The target is the ribonuclease P protein component from Candidatus Cloacimonadota.

Target sequence: MIRWITSHREYVEFSKCRRSVKSKHFKALLLPDAQAPAVGITISKKVANAVGRNLLKRRMKAWLRASAAFLPNQLKMNIIARTGAADLNWQQLSDELEGLVKCIKQQEL

Starting nanobody, numbered sequentially along the chain: QVQLVESGGGLVQPGRSLRLSCAASGYTVSRHLTAWYRQAPGKQRELVASILRSGDTGYADSVKGRFTISRDNGKNTVYLQMNSLKPEDTAVYYCNVGGGEYWGQGTQVTVSS

Every structure described here, and every gain, loss or tie, is a computational estimate rather than a measurement.

What does Y59I+V97F, in the binder's CDR2 and CDR3 loops, do to the starting design? The mutant ranks about the same, so the start remains the baseline. Position 59 only grazes target A69 with either side chain, and position 97 loses a faint touch on target W90. Neither seems to contribute much to the interface.

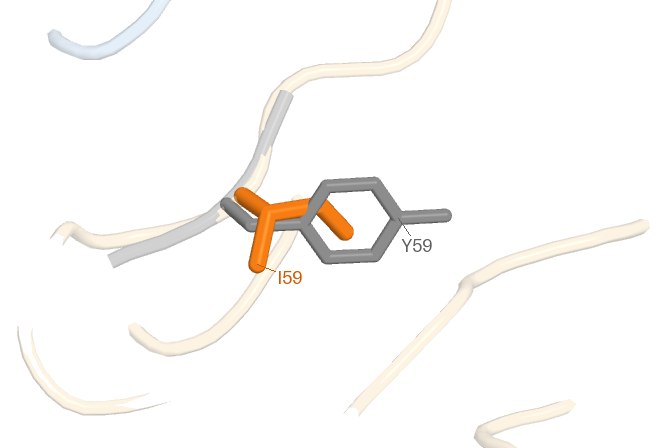
Y59I, with the old side chain gray and the new one orange; target residues, blue in close-ups, are too distant to appear here. Each close-up shows one of several predicted models, with close polar atoms joined by dashes; the description keeps to bonds found in a majority of the models.

Can histidine stand in for a CDR2 leucine, as in L52H? This mutant is predicted to bind worse. Histidine still lies against target F70 and E98, but binder R53 and S54 lose their backbone hydrogen bonds to E98. Leucine may hold the loop where those bonds can form.

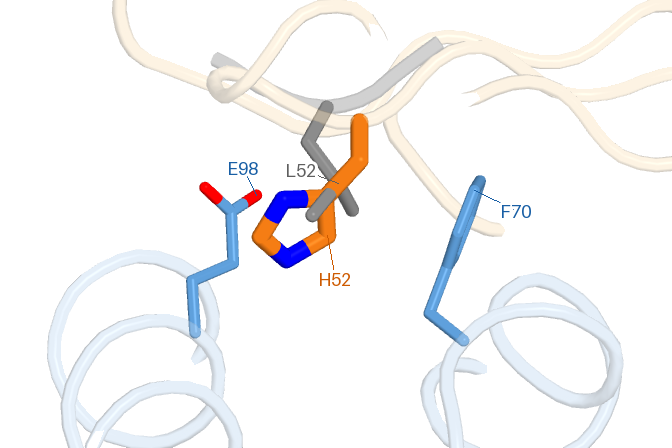
L52H beside target F70 and E98.

What about adding aromatic rings to CDR1 and CDR3 with L33Y+G98F? The pair comes out behind in the prediction. Tyrosine keeps leucine's contacts with target W63 and A66 and trades S67 for W90, which the new phenylalanine also meets. Meanwhile, binder R53 and S54 lose their backbone bonds to target E98, and binder D56 approaches that like charge. The added bulk may shift CDR2.

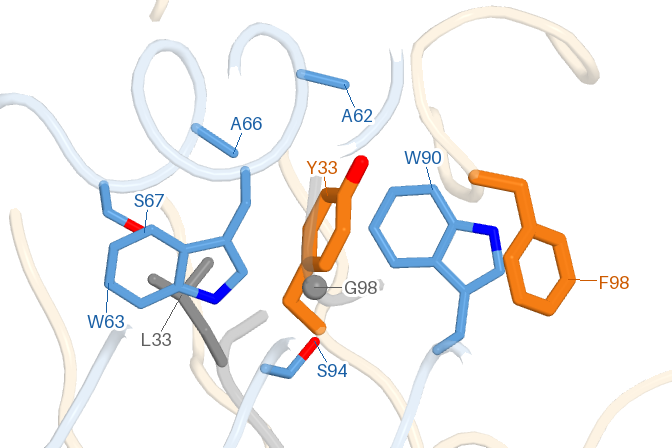
L33Y+G98F among target A62, W63, A66, S67, W90 and S94.

How does a polar side chain fare at that CDR1 position, with L33Q? The edit is expected to reduce affinity. Glutamine stays against target A66 and hydrogen-bonds to S67, but gives up W63. The new bond apparently does not repay the loss of hydrophobic contact with the tryptophan.

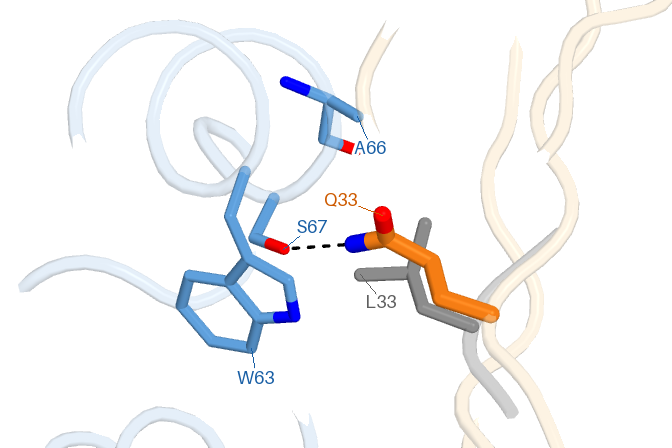
L33Q with target W63, A66 and S67.

Does it matter if R53K exchanges one positive residue for another in CDR2? The mutant ranks higher and becomes the baseline. Lysine keeps arginine's salt bridge to target D95 and its backbone bond to target E98, and also nestles against D95. The shorter side chain may fit this acidic patch more closely.

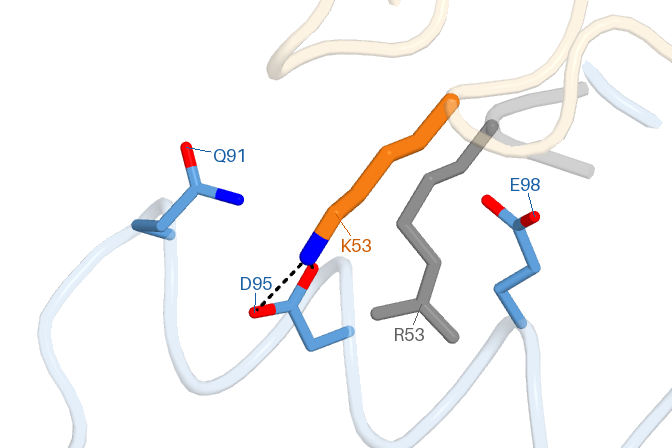
R53K near target Q91, D95 and E98.

With K53 in place, what follows from the CDR2 edits D56Y+Y59W? The mutant falls far behind in the prediction. In the baseline, binder D56 forms a salt bridge with target K102; tyrosine abandons it and rests on target F70. Binder S54 loses its hydrogen bond to K102, binder K53 its packing against target D95, and W59 finds no stable partner. Lost charge pairing is a plausible cause, though the edits are not separated.

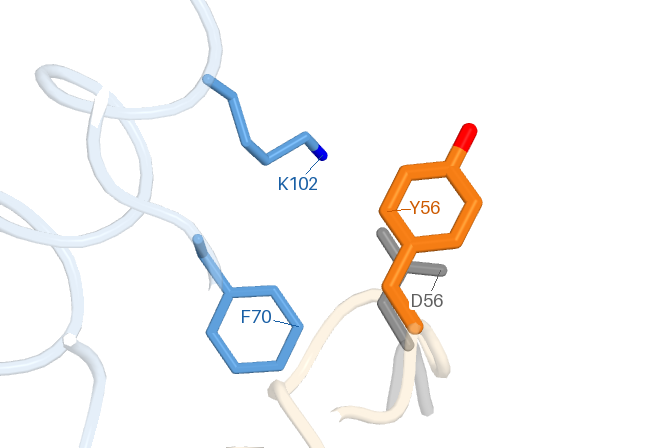
D56Y with target F70 and K102.

What happens when S50F+T57V makes two small CDR2 residues hydrophobic? Predicted binding is far worse. Binder S50 had hydrogen-bonded to the backbone of target A66, while T57 merely brushed target F70. The mutant cannot be placed reliably, so its contacts are unknown, but phenylalanine has no hydroxyl to continue serine's bond.

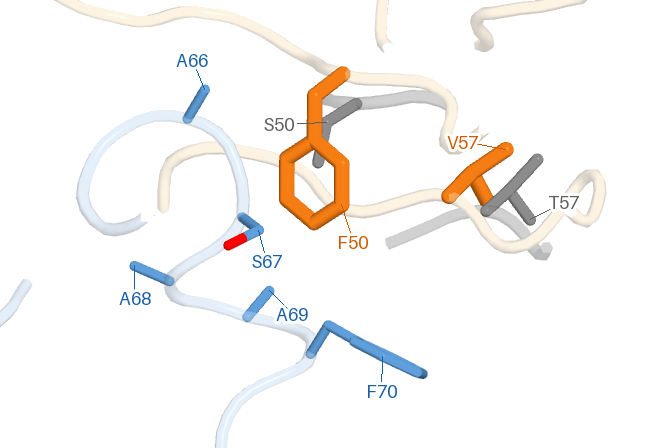
S50F+T57V alongside target residues A66 through F70.

And what does D56F do on its own in CDR2? It ranks lower than the baseline. The salt bridge to target K102 gives way to glancing contacts with target F70 and K102, and binder S54 again loses its bond to K102. Binder L47 gains contact with target A68, apparently too little compensation. Both aromatic replacements suggest that aspartate's charge matters here.

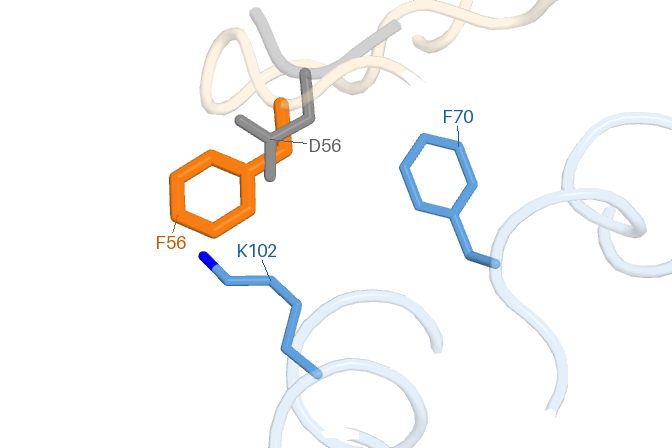
D56F next to target F70 and K102.

How is a negative charge received in CDR1, with L33E? It is expected to reduce affinity sharply. Of leucine's contacts with target W63, A66 and S67, glutamate retains only W63. Pulling a carboxylate out of water onto this uncharged surface is probably costly.

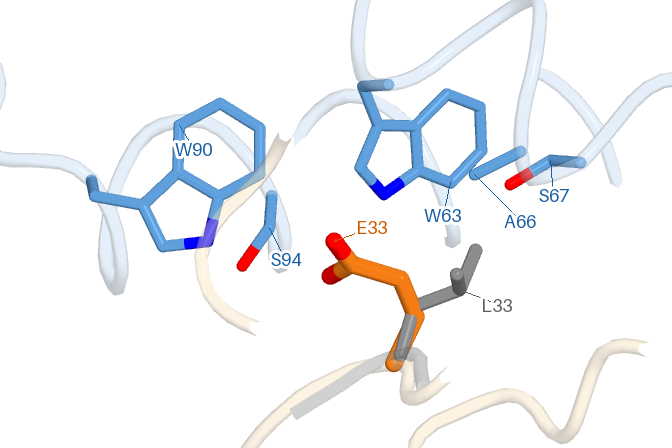
L33E among target W63, A66, S67, W90 and S94.

Where does K53H+G98F, spanning CDR2 and CDR3, land? It comes out behind in the prediction. Histidine hydrogen-bonds to target D95 and E98, but this mostly neutral residue lacks lysine's salt bridge. Phenylalanine replaces glycine's light contacts with packing against target W90. Both mutants containing G98F rank lower, so histidine cannot take the blame alone.

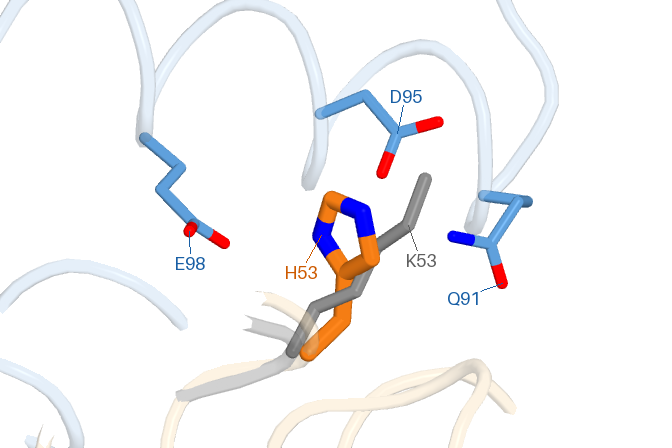
K53H facing target Q91, D95 and E98.

What if two CDR2 serines change together, in S50D+S54I? The mutant ranks far lower, and no trustworthy complex emerges. In the baseline, S50 bonds to the backbone of target A66, and S54 to target E98 and K102. Neither a charged aspartate nor isoleucine can donate a side-chain hydrogen bond, which may undermine both attachments.

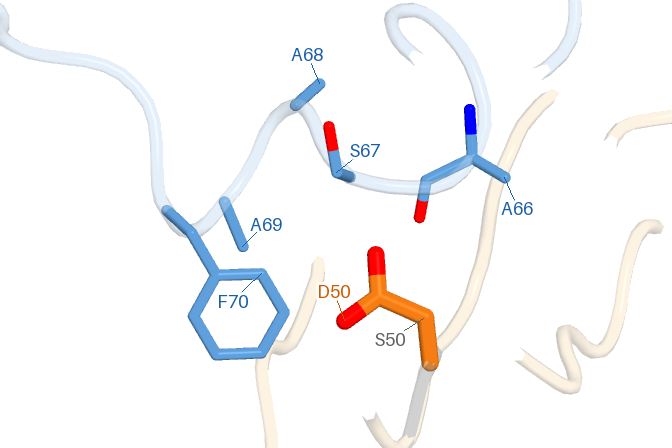
S50D laid onto the earlier design's pose, with target residues A66 through F70.

How about L52R+G99L, which puts a charge in CDR2 and a hydrophobic side chain in CDR3? This pair is predicted to bind much worse. L52 had rested on target F70 and E98, while G99 skimmed target R59, A62, W63 and W90. Either larger residue might crowd the interface, but the mutant's placement is too uncertain to tell.

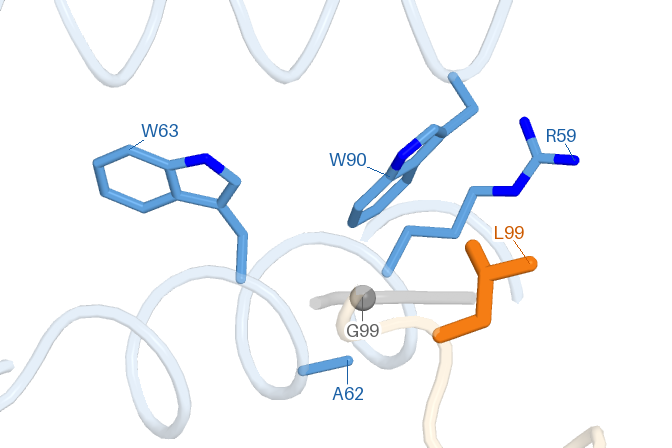
G99L with target R59, A62, W63 and W90.

What comes of enlarging a residue in each of those loops with S50W+G100A? A large drop in affinity is expected, again without a dependable binding arrangement. Binder G100 had only grazed target W90, whereas S50 bonded to the target backbone. All three mutants replacing S50 fare very poorly, suggesting a need for its small hydroxyl group, although each carries a second edit.

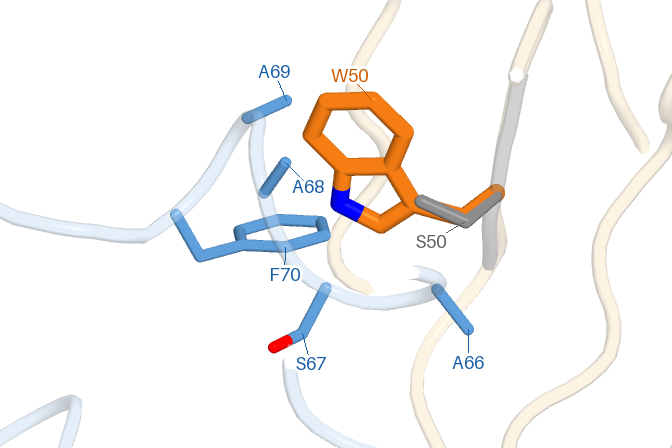
S50W laid onto the earlier design's pose, beside target residues A66 through F70.

What does H32G+E101R achieve by removing a CDR1 side chain and reversing a CDR3 charge? It comes out ahead in the prediction, and both edits join the baseline. Glycine gives up histidine's hydrogen bond and packing with target Q91, binder K53 loses its packing against target D95, and position 101 has no lasting contact before or after. The contacts do not explain this gain.

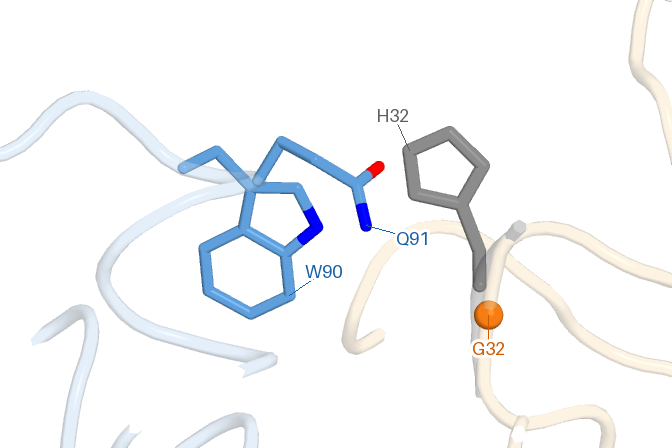
H32G near target W90 and Q91.

How does CDR1 respond to L33P+T34S? The pair is expected to enhance affinity and is carried into the baseline. Proline keeps target W63 and A66 while releasing S67, and S34 lightly meets A66 where threonine had no steady partner. Binder A35 now settles against target A66, and framework Y37 lies against target R65 and hydrogen-bonds to its backbone. The smaller residues may let this face sit closer, though neither edit can be credited alone.

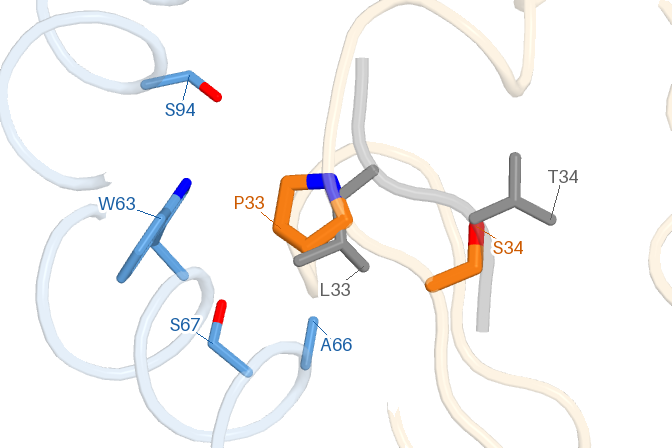
L33P+T34S with target W63, A66, S67 and S94.

What about making CDR1 and CDR3 more polar with A35D+G100S? The mutant ranks far below the baseline. Binder A35 had sat against target A66, with G100 just brushing target A62 and A66. No reliable complex is predicted, but burying aspartate's charge against an alanine would plausibly be unfavorable.

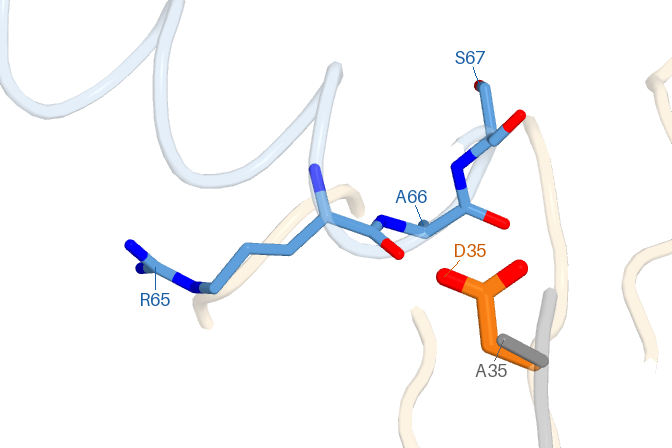
A35D laid onto the earlier design's pose, with target R65, A66 and S67.

What results from T57I+G99K, in CDR2 and CDR3? The mutant is predicted to bind worse. Position 57 remains at the fringe of target F70. Lysine reaches target W90, but glycine's backbone-to-backbone bond with target W63 disappears. Binder R101 leaves W90 and approaches the like-charged target R58, while binder R31 and L52 lose contacts with target Q91 and K102, respectively. New contacts from binder Y27 to target W90 and binder P33 to target S67 apparently fall short of compensating.

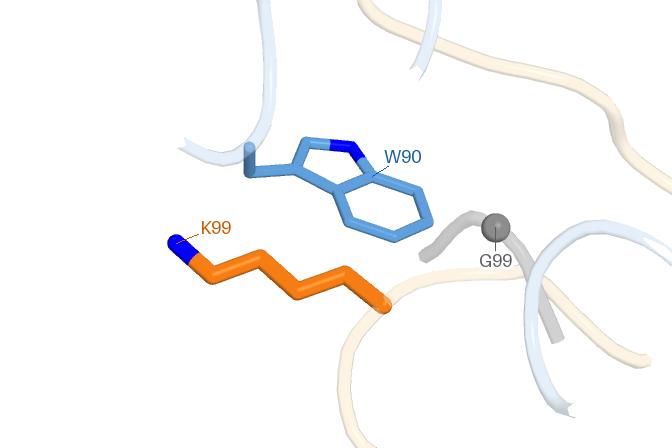
G99K by target W90, with the old binder laid onto the new pose.

The best design carries H32G+L33P+T34S+R53K+E101R and ranks far higher than the start, with a confidently predicted interface.

Its sequence is: QVQLVESGGGLVQPGRSLRLSCAASGYTVSRGPSAWYRQAPGKQRELVASILKSGDTGYADSVKGRFTISRDNGKNTVYLQMNSLKPEDTAVYYCNVGGGRYWGQGTQVTVSS

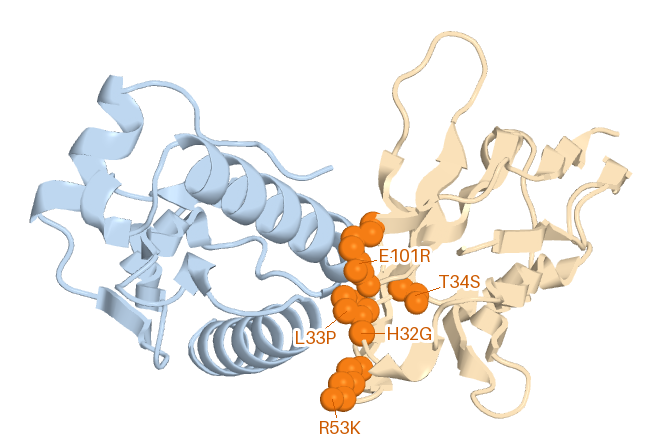
The final complex, with the target pale blue, the binder pale orange and side chains that differ from the start as orange spheres.

So what does this target want from a binder? In CDR2, the predictions favor complementary charges: lysine at binder position 53 for target D95, and aspartate at 56 for target K102. Between them, binder S54 hydrogen-bonds to target E98 and K102. Leucine at 52 covers target F70, and a small serine at 50 bonds to the target backbone at A66, A68 and A69.

Against target W63 and A66, the predictions favor compact, nonpolar side chains: proline at binder position 33, introduced together with S34, and alanine at 35. Framework Y37 and L47 extend this face over target R65, A68 and A69. Binder G99 and R31 offer backbone bonds to target W63 and Q91, respectively, and in the final model binder R101 rests on target W90.

The predictions disfavor glutamine or glutamate at binder position 33, histidine at 52 and aromatic rings at 56. With less certainty, because the edits come in pairs, they also argue against bulk or charge at 50, an acid at 35 and large replacements for the glycines at 98 and 99. Overall, they favor small residues close to the target's backbone and an intact network of charges and hydrogen bonds beside them.